Substitutions in a nanobody against a thioredoxin family protein

The target is a thioredoxin family protein from Priestia flexa: MVFIMNSQYKAKAELYSDQASIKQLNQKLKESQDLYVYYYQVNCEHCKRVSPFLIPLAKKQGKEFTILNLEKYPDGWNQMFIMETPTLIYYRNGQEFGRIEGEHTEEEYKNFFKKY

The starting nanobody, numbered sequentially along its chain, is: QVKLEESGGGSVQAGGSLRLSCAASGHLLRILSMGWFRQVPGKEREGVARIRSKSGKTWYADSVRDRFTISQDNAKNTVYLQMNSLKLEDTAIYYCTLLQEGSPASFIYDTVWGQGTQVTVSS

Co-folded model of the target and the binder:
Amino acid sequence: MVFIMNSQYKAKAELYSDQASIKQLNQKLKESQDLYVYYYQVNCEHCKRVSPFLIPLAKKQGKEFTILNLEKYPDGWNQMFIMETPTLIYYRNGQEFGRIEGEHTEEEYKNFFKKY
Amino acid sequence: QVKLEESGGGSVQAGGSLRLSCAASGHLLRILSMGWFRQVPGKEREGVARIRSKSGKTWYADSVRDRFTISQDNAKNTVYLQMNSLKLEDTAIYYCTLLQEGSPASFIYDTVWGQGTQVTVSS
């Protein structure tokens, strides 16, 4: 049982390699001209369904990408006004320009990246 | 394009009240929600309150729950923030935000920001 849970943690850690703390996120917001941020929770079924395709898709966009775990960094809920997970936000020069809230299809996320 | 005009900011003593207003105008699309963020200079911006335009469902930051009330007048595309029992830590620039449907898909929301209005709470 423990080894099965360790395998899930290792697979999740690899997928979520672009995770940041709230302090690191705030620094990236100050430094990056274009930044996508994926807000998620570990115990979120919608997040579990979209992360396997959303995260690789976001990494392919050629812009800065970061992931915030709202269970680990709960200040992110209020600071970024996240009302549900998953949520993906595009920032330009630290200012939010648009977001997509909730679980969506891969094509719907592709449309978000085409717009932003 | 789309403009947000905030009003109602100012100075008040702790325990007092203020009411902020934010009116949206211009080439408006279908509005999903309007709300308020605040920022203390040198600190990170944080969400304060948001209201879903169609349902009227509201969200509040824990720090303002039971003291602030967000409301709307959809005929005027206007949102209000009633701020009661104000504390020193409520001092900030308050920014109105609007989420509206973005092209090409209705579930992608464009974010519009106001210029901000100063709220100062003194002892």

All structures and binding effects here are model predictions, and experiments might show something different.

Trial 1 makes A105L+T111A in the binder's CDR3. Ala105 has no steady target contact, while Thr111 packs against target Glu96 and Phe97 and hydrogen-bonds to both, reaching Phe97 backbone to backbone. If this pair is engineered into the binder, the target is predicted to find it a tighter partner, and the variant becomes the parent, the design on which further substitutions are made. Ala111 gives up only the bond to Glu96, and Leu105 finds no lasting partner. Among shifts elsewhere, binder Arg45 gains a hydrogen bond to target Gln95 and binder Arg50 loses its salt bridge to target Glu101. The threonine hydroxyl seems dispensable, but neither substitution can take the credit alone.

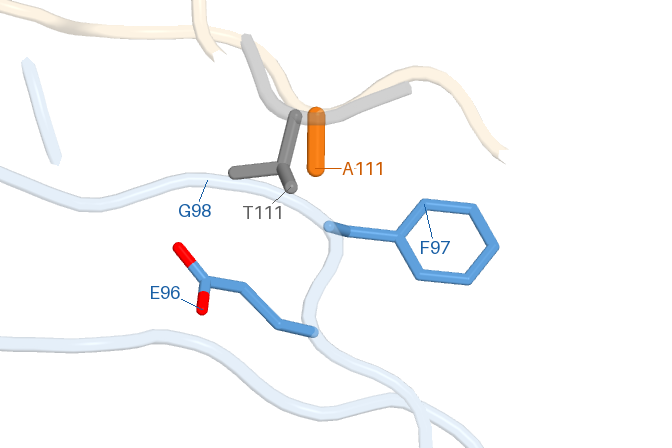
T111A beside target Glu96, Phe97 and Gly98, with the old side chain gray, the new one orange and target residues blue. The close-ups each come from a single predicted structure, whose polar contacts are dashed; a bond that most other predictions lack is treated as absent in the text.

Trial 2 makes L99P+A111T. Binder Leu99, in CDR3, rests against target Arg99, and binder Ala111 against target Glu96 and Phe97. Put simply, the pair is predicted to make the binder stick much less tightly. The restored threonine regains its hydrogen bond to Glu96, but proline only grazes Arg99. Lost packing or a constrained backbone could be responsible, though the two substitutions are not separated here.

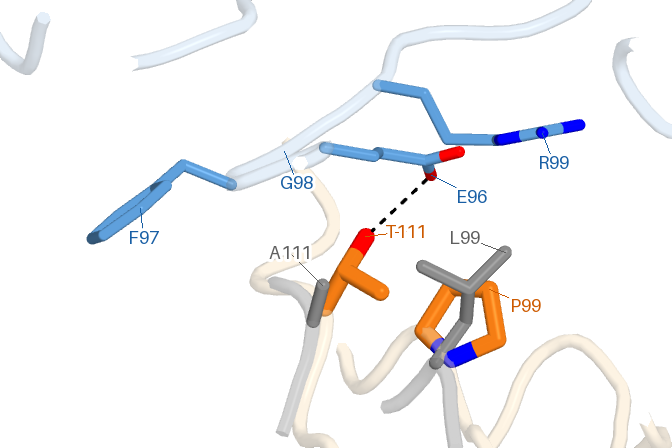
L99P+A111T beside target Glu96, Phe97, Gly98 and Arg99.

Trial 3 makes L99G alone, at the leucine that touches target Arg99. Versus the parent, this variant is predicted to be by far the weaker binder. Glycine makes no steady contact, and although binder Tyr109 now meets Arg99 and binder Arg50 regains its salt bridge, these shifts do not compensate. Leucine probably supplies nonpolar packing against the long arginine side chain and may also steady the loop.

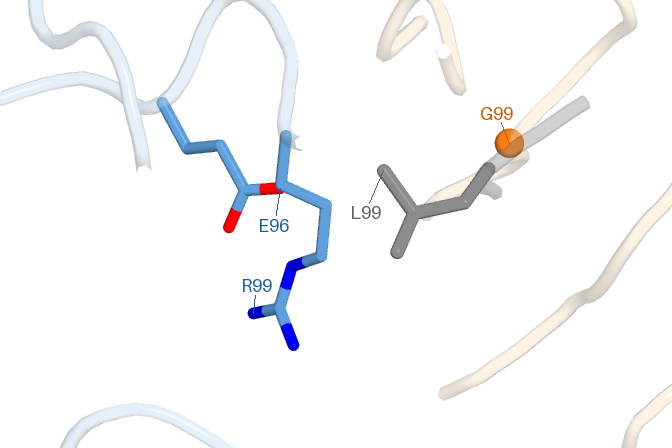
L99G beside target Glu96 and Arg99.

Trial 4 makes F107Y in CDR3, where the phenylalanine lies against target His104 and Glu108. With this substitution built in, the target is expected to find the binder a tighter partner, and the variant becomes the parent. Tyr107 keeps both contacts, adds target Ile100 and hydrogen-bonds to Asn111 on a target helix. Binder Leu105, Ile108 and Tyr109 also gain packing against target Asn111, Lys115 and Arg99, respectively. The added hydroxyl suits an asparagine amide and plausibly helps seat the whole loop.

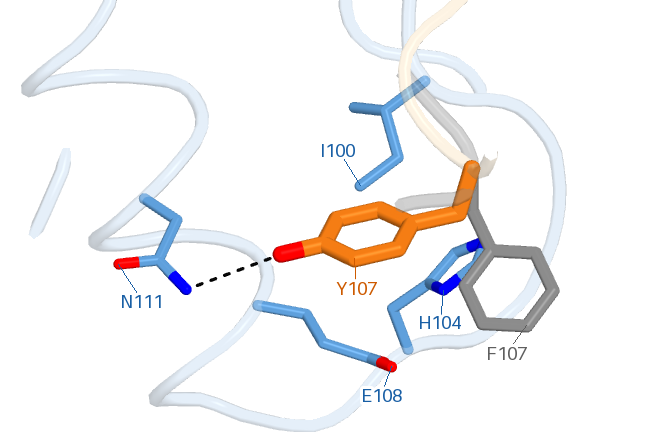
F107Y beside target Ile100, His104, Glu108 and Asn111.

Trial 5 makes G35Y+L99V. Binder Gly35, in CDR1, has no regular target contact, and binder Leu99 touches target Arg99. In short, the pair makes the modelled binder stick far less tightly. No reliable binding pose emerges, so contacts cannot explain the result or divide the blame.

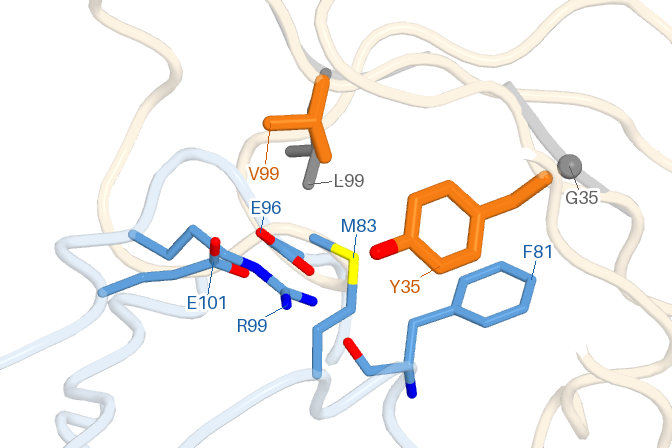
G35Y+L99V laid onto the parent's pose, with target Phe81, Met83, Glu96, Arg99 and Glu101.

Trial 6 makes G35I, changing only that noncontacting glycine. Compared with the parent, the variant is computed to be a much weaker binder. Its placement on the target is again uncertain. One inference that fits both isoleucine and tyrosine is that position 35 has little room for a bulky side chain.

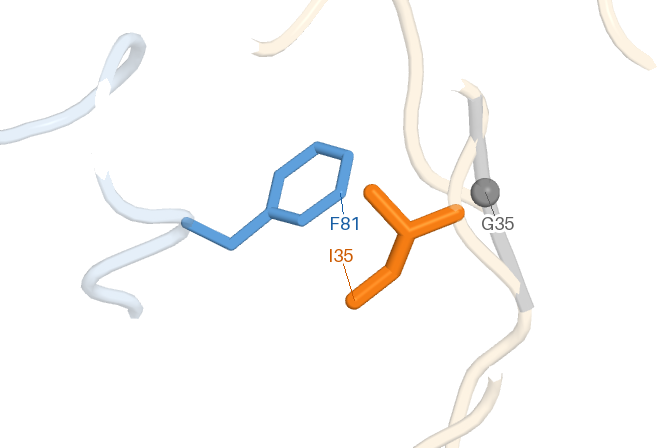
G35I laid onto the parent's pose, with target Phe81.

Trial 7 makes R52T+Y107F. Binder Arg52, in CDR2, packs against target Met83 and forms a salt bridge with target Glu101, while binder Tyr107 touches target Ile100, His104, Glu108 and Asn111. If both substitutions are introduced, the target is predicted to find the binder a far looser partner. Thr52 only brushes Met83, and Phe107 loses Ile100 and the bond to Asn111. Binder Arg50 takes over the salt bridge. Undoing the gain of trial 4 probably explains some of the loss, and shortening residue 52 may add to it.

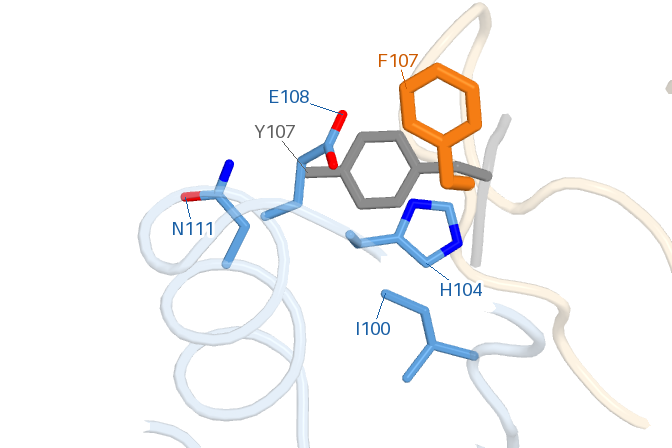
Y107F beside target Ile100, His104, Glu108 and Asn111.

Trial 8 makes D110E in CDR3, where the aspartate forms a salt bridge with target Lys115. Put simply, the binder is expected to stick about as before, and the parent is kept. Glu110 preserves the bridge and also packs against the lysine. A flexible lysine can presumably pair with an acid of either length.

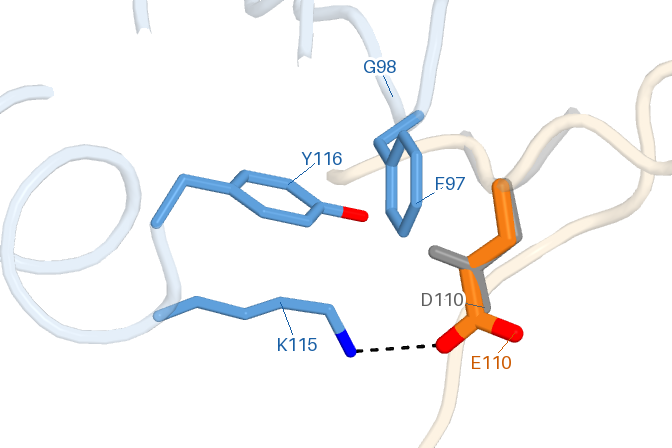
D110E beside target Phe97, Gly98, Lys115 and Tyr116.

Trial 9 makes Y107I, replacing the tyrosine that lies against target Ile100, His104 and Glu108 and bonds to target Asn111. Versus the parent, this variant is predicted to be much the weaker binder. Ile107 keeps the packing partners but lacks the hydrogen bond, and binder Leu105 and Tyr109 lose packing of their own. Nonpolar bulk alone seems insufficient, with the ring and hydroxyl probably helping to position the neighbouring residues.

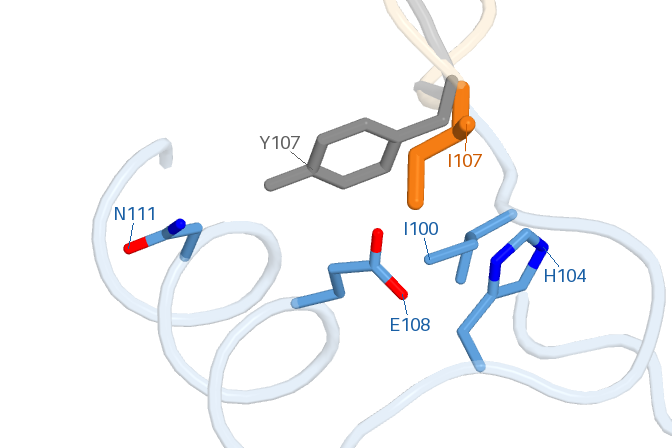
Y107I beside target Ile100, His104, Glu108 and Asn111.

Trial 10 makes R52K+L99P. Binder Arg52 contacts target Met83 and Glu101, and binder Leu99 contacts target Arg99. With this pair engineered in, the target is expected to find the binder a much looser partner. Lys52 keeps the positive charge but loses the salt bridge, merely skimming target Met83 and Glu84, and Pro99 holds no steady contact. Since removing Leu99 is already costly in trial 3, the lysine's share is unclear.

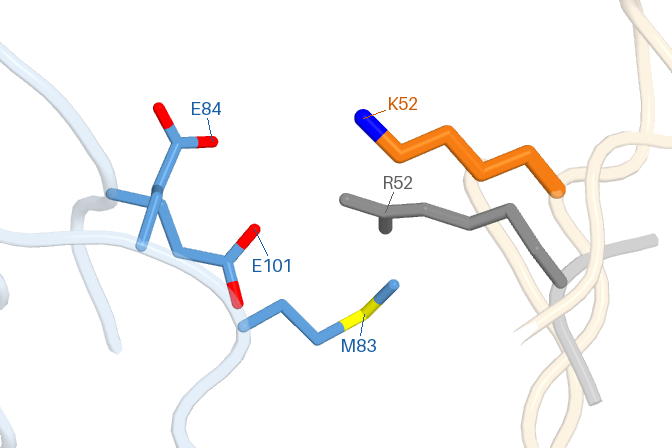
R52K beside target Met83, Glu84 and Glu101.

Trial 11 makes L99I+Y107F, changing the leucine against target Arg99 and the tyrosine bonded to target Asn111. In plain terms, the pair is predicted to make the binder stick far less tightly. The variant cannot be placed with confidence, so there are no new contacts to interpret. Beyond the missing hydroxyl, isoleucine's branching close to the backbone may fit position 99 poorly, as may valine's in trial 5, though neither is tested alone.

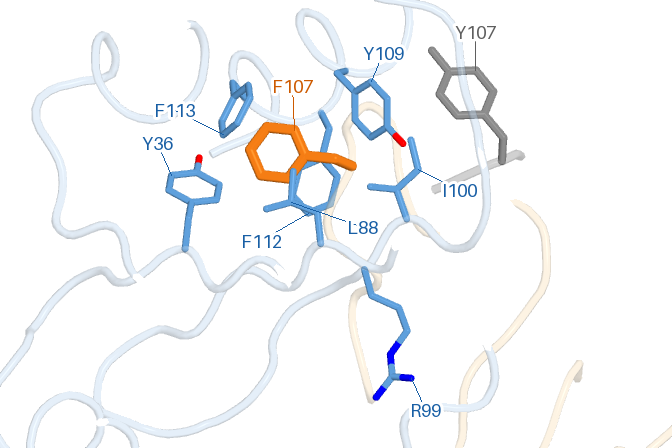
Y107F laid onto the parent's pose, with target residues including Arg99, Ile100 and Phe112.

Trial 12 makes G102A+D110E in CDR3. Binder Gly102 has no persistent target contact, and binder Asp110 pairs with target Lys115. Against the parent, the variant is modelled as a roughly equal binder, and it is not carried forward. Ala102 now packs against Lys115, while Glu110 loses the salt bridge and only grazes target Phe97, Gly98 and Tyr116. Binder Tyr109 also loses packing. The new alanine contact may offset these losses.

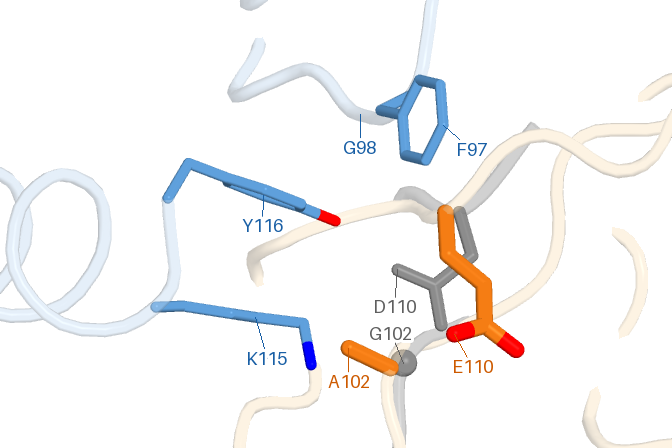
G102A+D110E beside target Phe97, Gly98, Lys115 and Tyr116.

Trial 13 makes I108K in CDR3, where the isoleucine sits against Phe112 and Lys115 on a target helix. If lysine is engineered in here, the target is predicted to find the binder a far looser partner. No dependable pose results, so any reason must be inferred from the parent. A positive charge would probably be unwelcome in nonpolar packing beside a phenylalanine and another lysine.

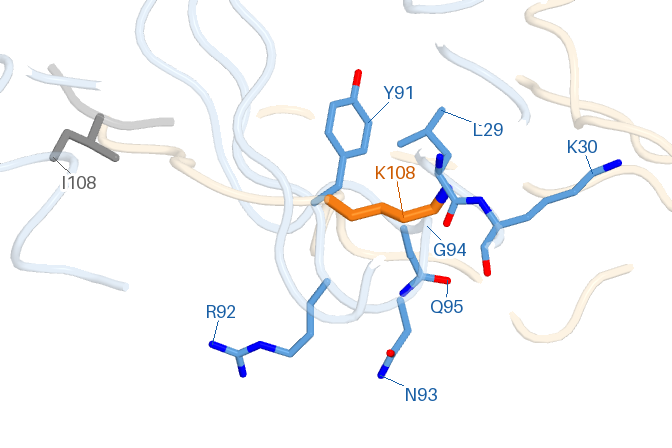
I108K laid onto the parent's pose, with target residues including Leu29, Lys30, Tyr91 and Gln95.

Trial 14 makes R50Y+Y107L. Binder Arg50, in CDR2, lies against target Phe81 and Met83, near the like charge of target Arg99. Binder Tyr107 contacts target Ile100, His104, Glu108 and Asn111. Put simply, the pair makes the modelled binder stick less tightly. Tyr50 keeps the packing without the like charge, but Leu107 loses Ile100 and the bond to Asn111. The loss plausibly comes from position 107, and whether R50Y would help alone remains open.

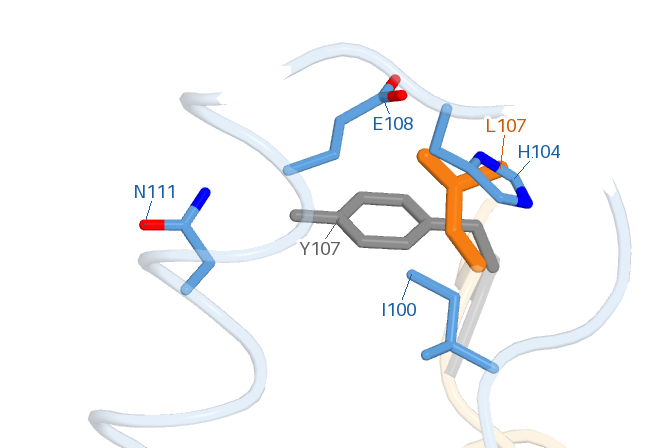
Y107L beside target Ile100, His104, Glu108 and Asn111.

Trial 15 makes L105A+Y107S. Binder Leu105 rests against target Asn111, the residue to which binder Tyr107 hydrogen-bonds. Versus the parent, the variant is expected to be a far weaker binder. Ala105 loses its contact, Ser107 touches only target His104, and binder Ile108 lets go of target Lys115. Serine has a hydroxyl but is apparently too short to deliver it to Asn111, and both substitutions remove packing surface.

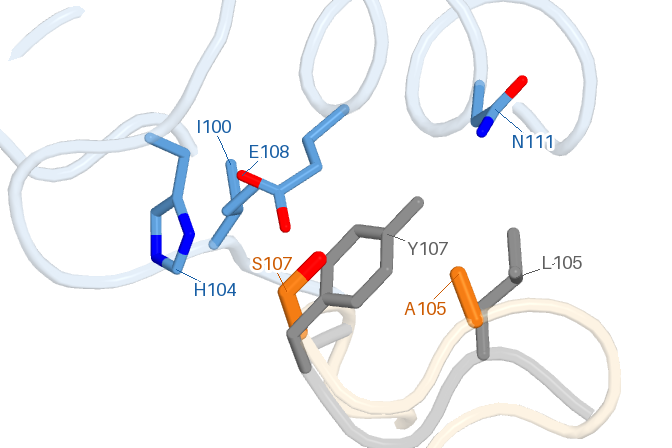
L105A+Y107S beside target Ile100, His104, Glu108 and Asn111.

Trial 16 makes W59L in CDR2, where the tryptophan leans on target Met83. With leucine built in, the target is predicted to find the binder a tighter partner, and this variant becomes the parent. Leu59 packs against Phe81 instead, in the same target loop. The smaller nonpolar side chain may fit this hydrophobic patch more comfortably, although an exchange of partners does not by itself explain the gain.

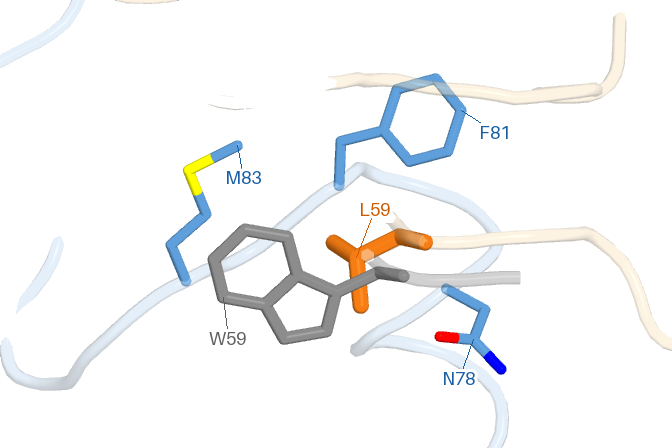
W59L beside target Asn78, Phe81 and Met83.

Trial 17 makes D110E in the new parent, whose Asp110 both pairs with target Lys115 and hydrogen-bonds to target Tyr116. In short, the binder is computed to stick about as tightly as before, so aspartate stays. Glu110 keeps the salt bridge and trades the Tyr116 bond for packing against Lys115, while binder Tyr60 gains a backbone hydrogen bond to target Asn78. Again the length of the acid seems to matter little.

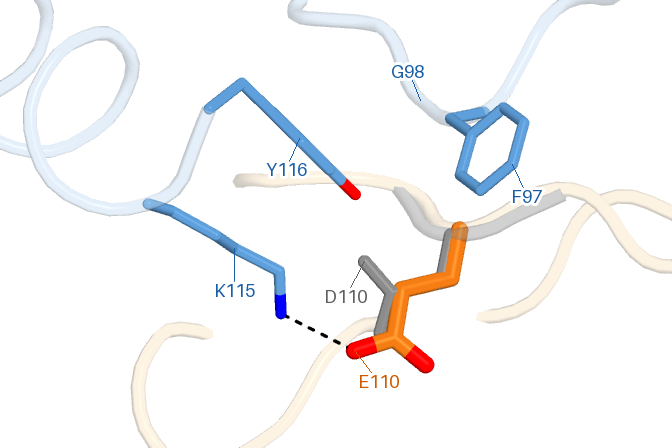
D110E beside target Phe97, Gly98, Lys115 and Tyr116.

Trial 18 makes D110L, at the same aspartate that engages target Lys115 and Tyr116. Relative to the parent, the variant is predicted to be a much weaker binder. Leu110 touches Lys115 but makes neither polar interaction, and binder Ile108 loses its packing against Tyr116. Since glutamate is tolerated and leucine is not, a carboxylate near the lysine is probably what counts.

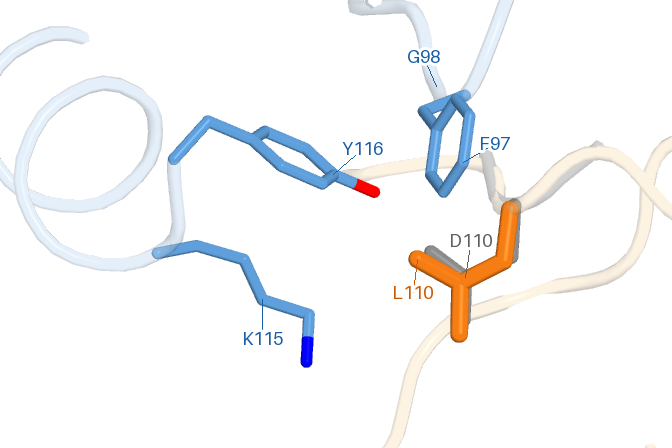
D110L beside target Phe97, Gly98, Lys115 and Tyr116.

The best design overall comes from trial 16 and carries W59L+A105L+F107Y+T111A. It is predicted to bind far better than the starting nanobody, with a confidently modelled interface.

Its sequence is: QVKLEESGGGSVQAGGSLRLSCAASGHLLRILSMGWFRQVPGKEREGVARIRSKSGKTLYADSVRDRFTISQDNAKNTVYLQMNSLKLEDTAIYYCTLLQEGSPLSYIYDAVWGQGTQVTVSS

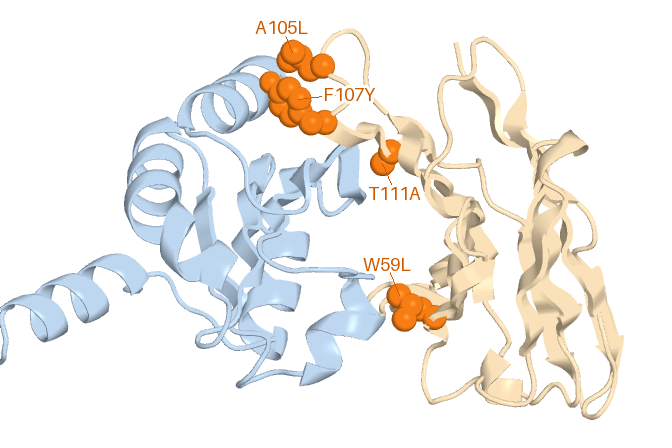
The whole final complex, with the target pale blue, the binder pale orange and the side chains that differ from the start as orange spheres.

The predictions favor a binder whose CDR3 pairs with a target strand and covers the neighbouring helix. Binder Tyr109 and Ala111 make backbone hydrogen bonds to target Arg99 and Phe97, and a small side chain suffices at 111. They favor leucine at binder position 99 against target Arg99, tyrosine at 107 to pack and reach target Asn111, nonpolar isoleucine at 108 against target Phe112, and either acid at 110 near target Lys115. Binder Leu105 adds packing, though its own contribution is never isolated.

Outside CDR3, the target's Phe81 and Met83 patch is covered by binder Phe37, Arg50, Arg52 and residue 59, where the predictions prefer leucine to tryptophan. Both arginines are reasonable to keep, although they are replaced only alongside other substitutions. The predictions argue against bulk at binder position 35, replacing Leu99, giving up the tyrosine at 107, a positive charge at 108 and a nonpolar residue in place of the acid at 110.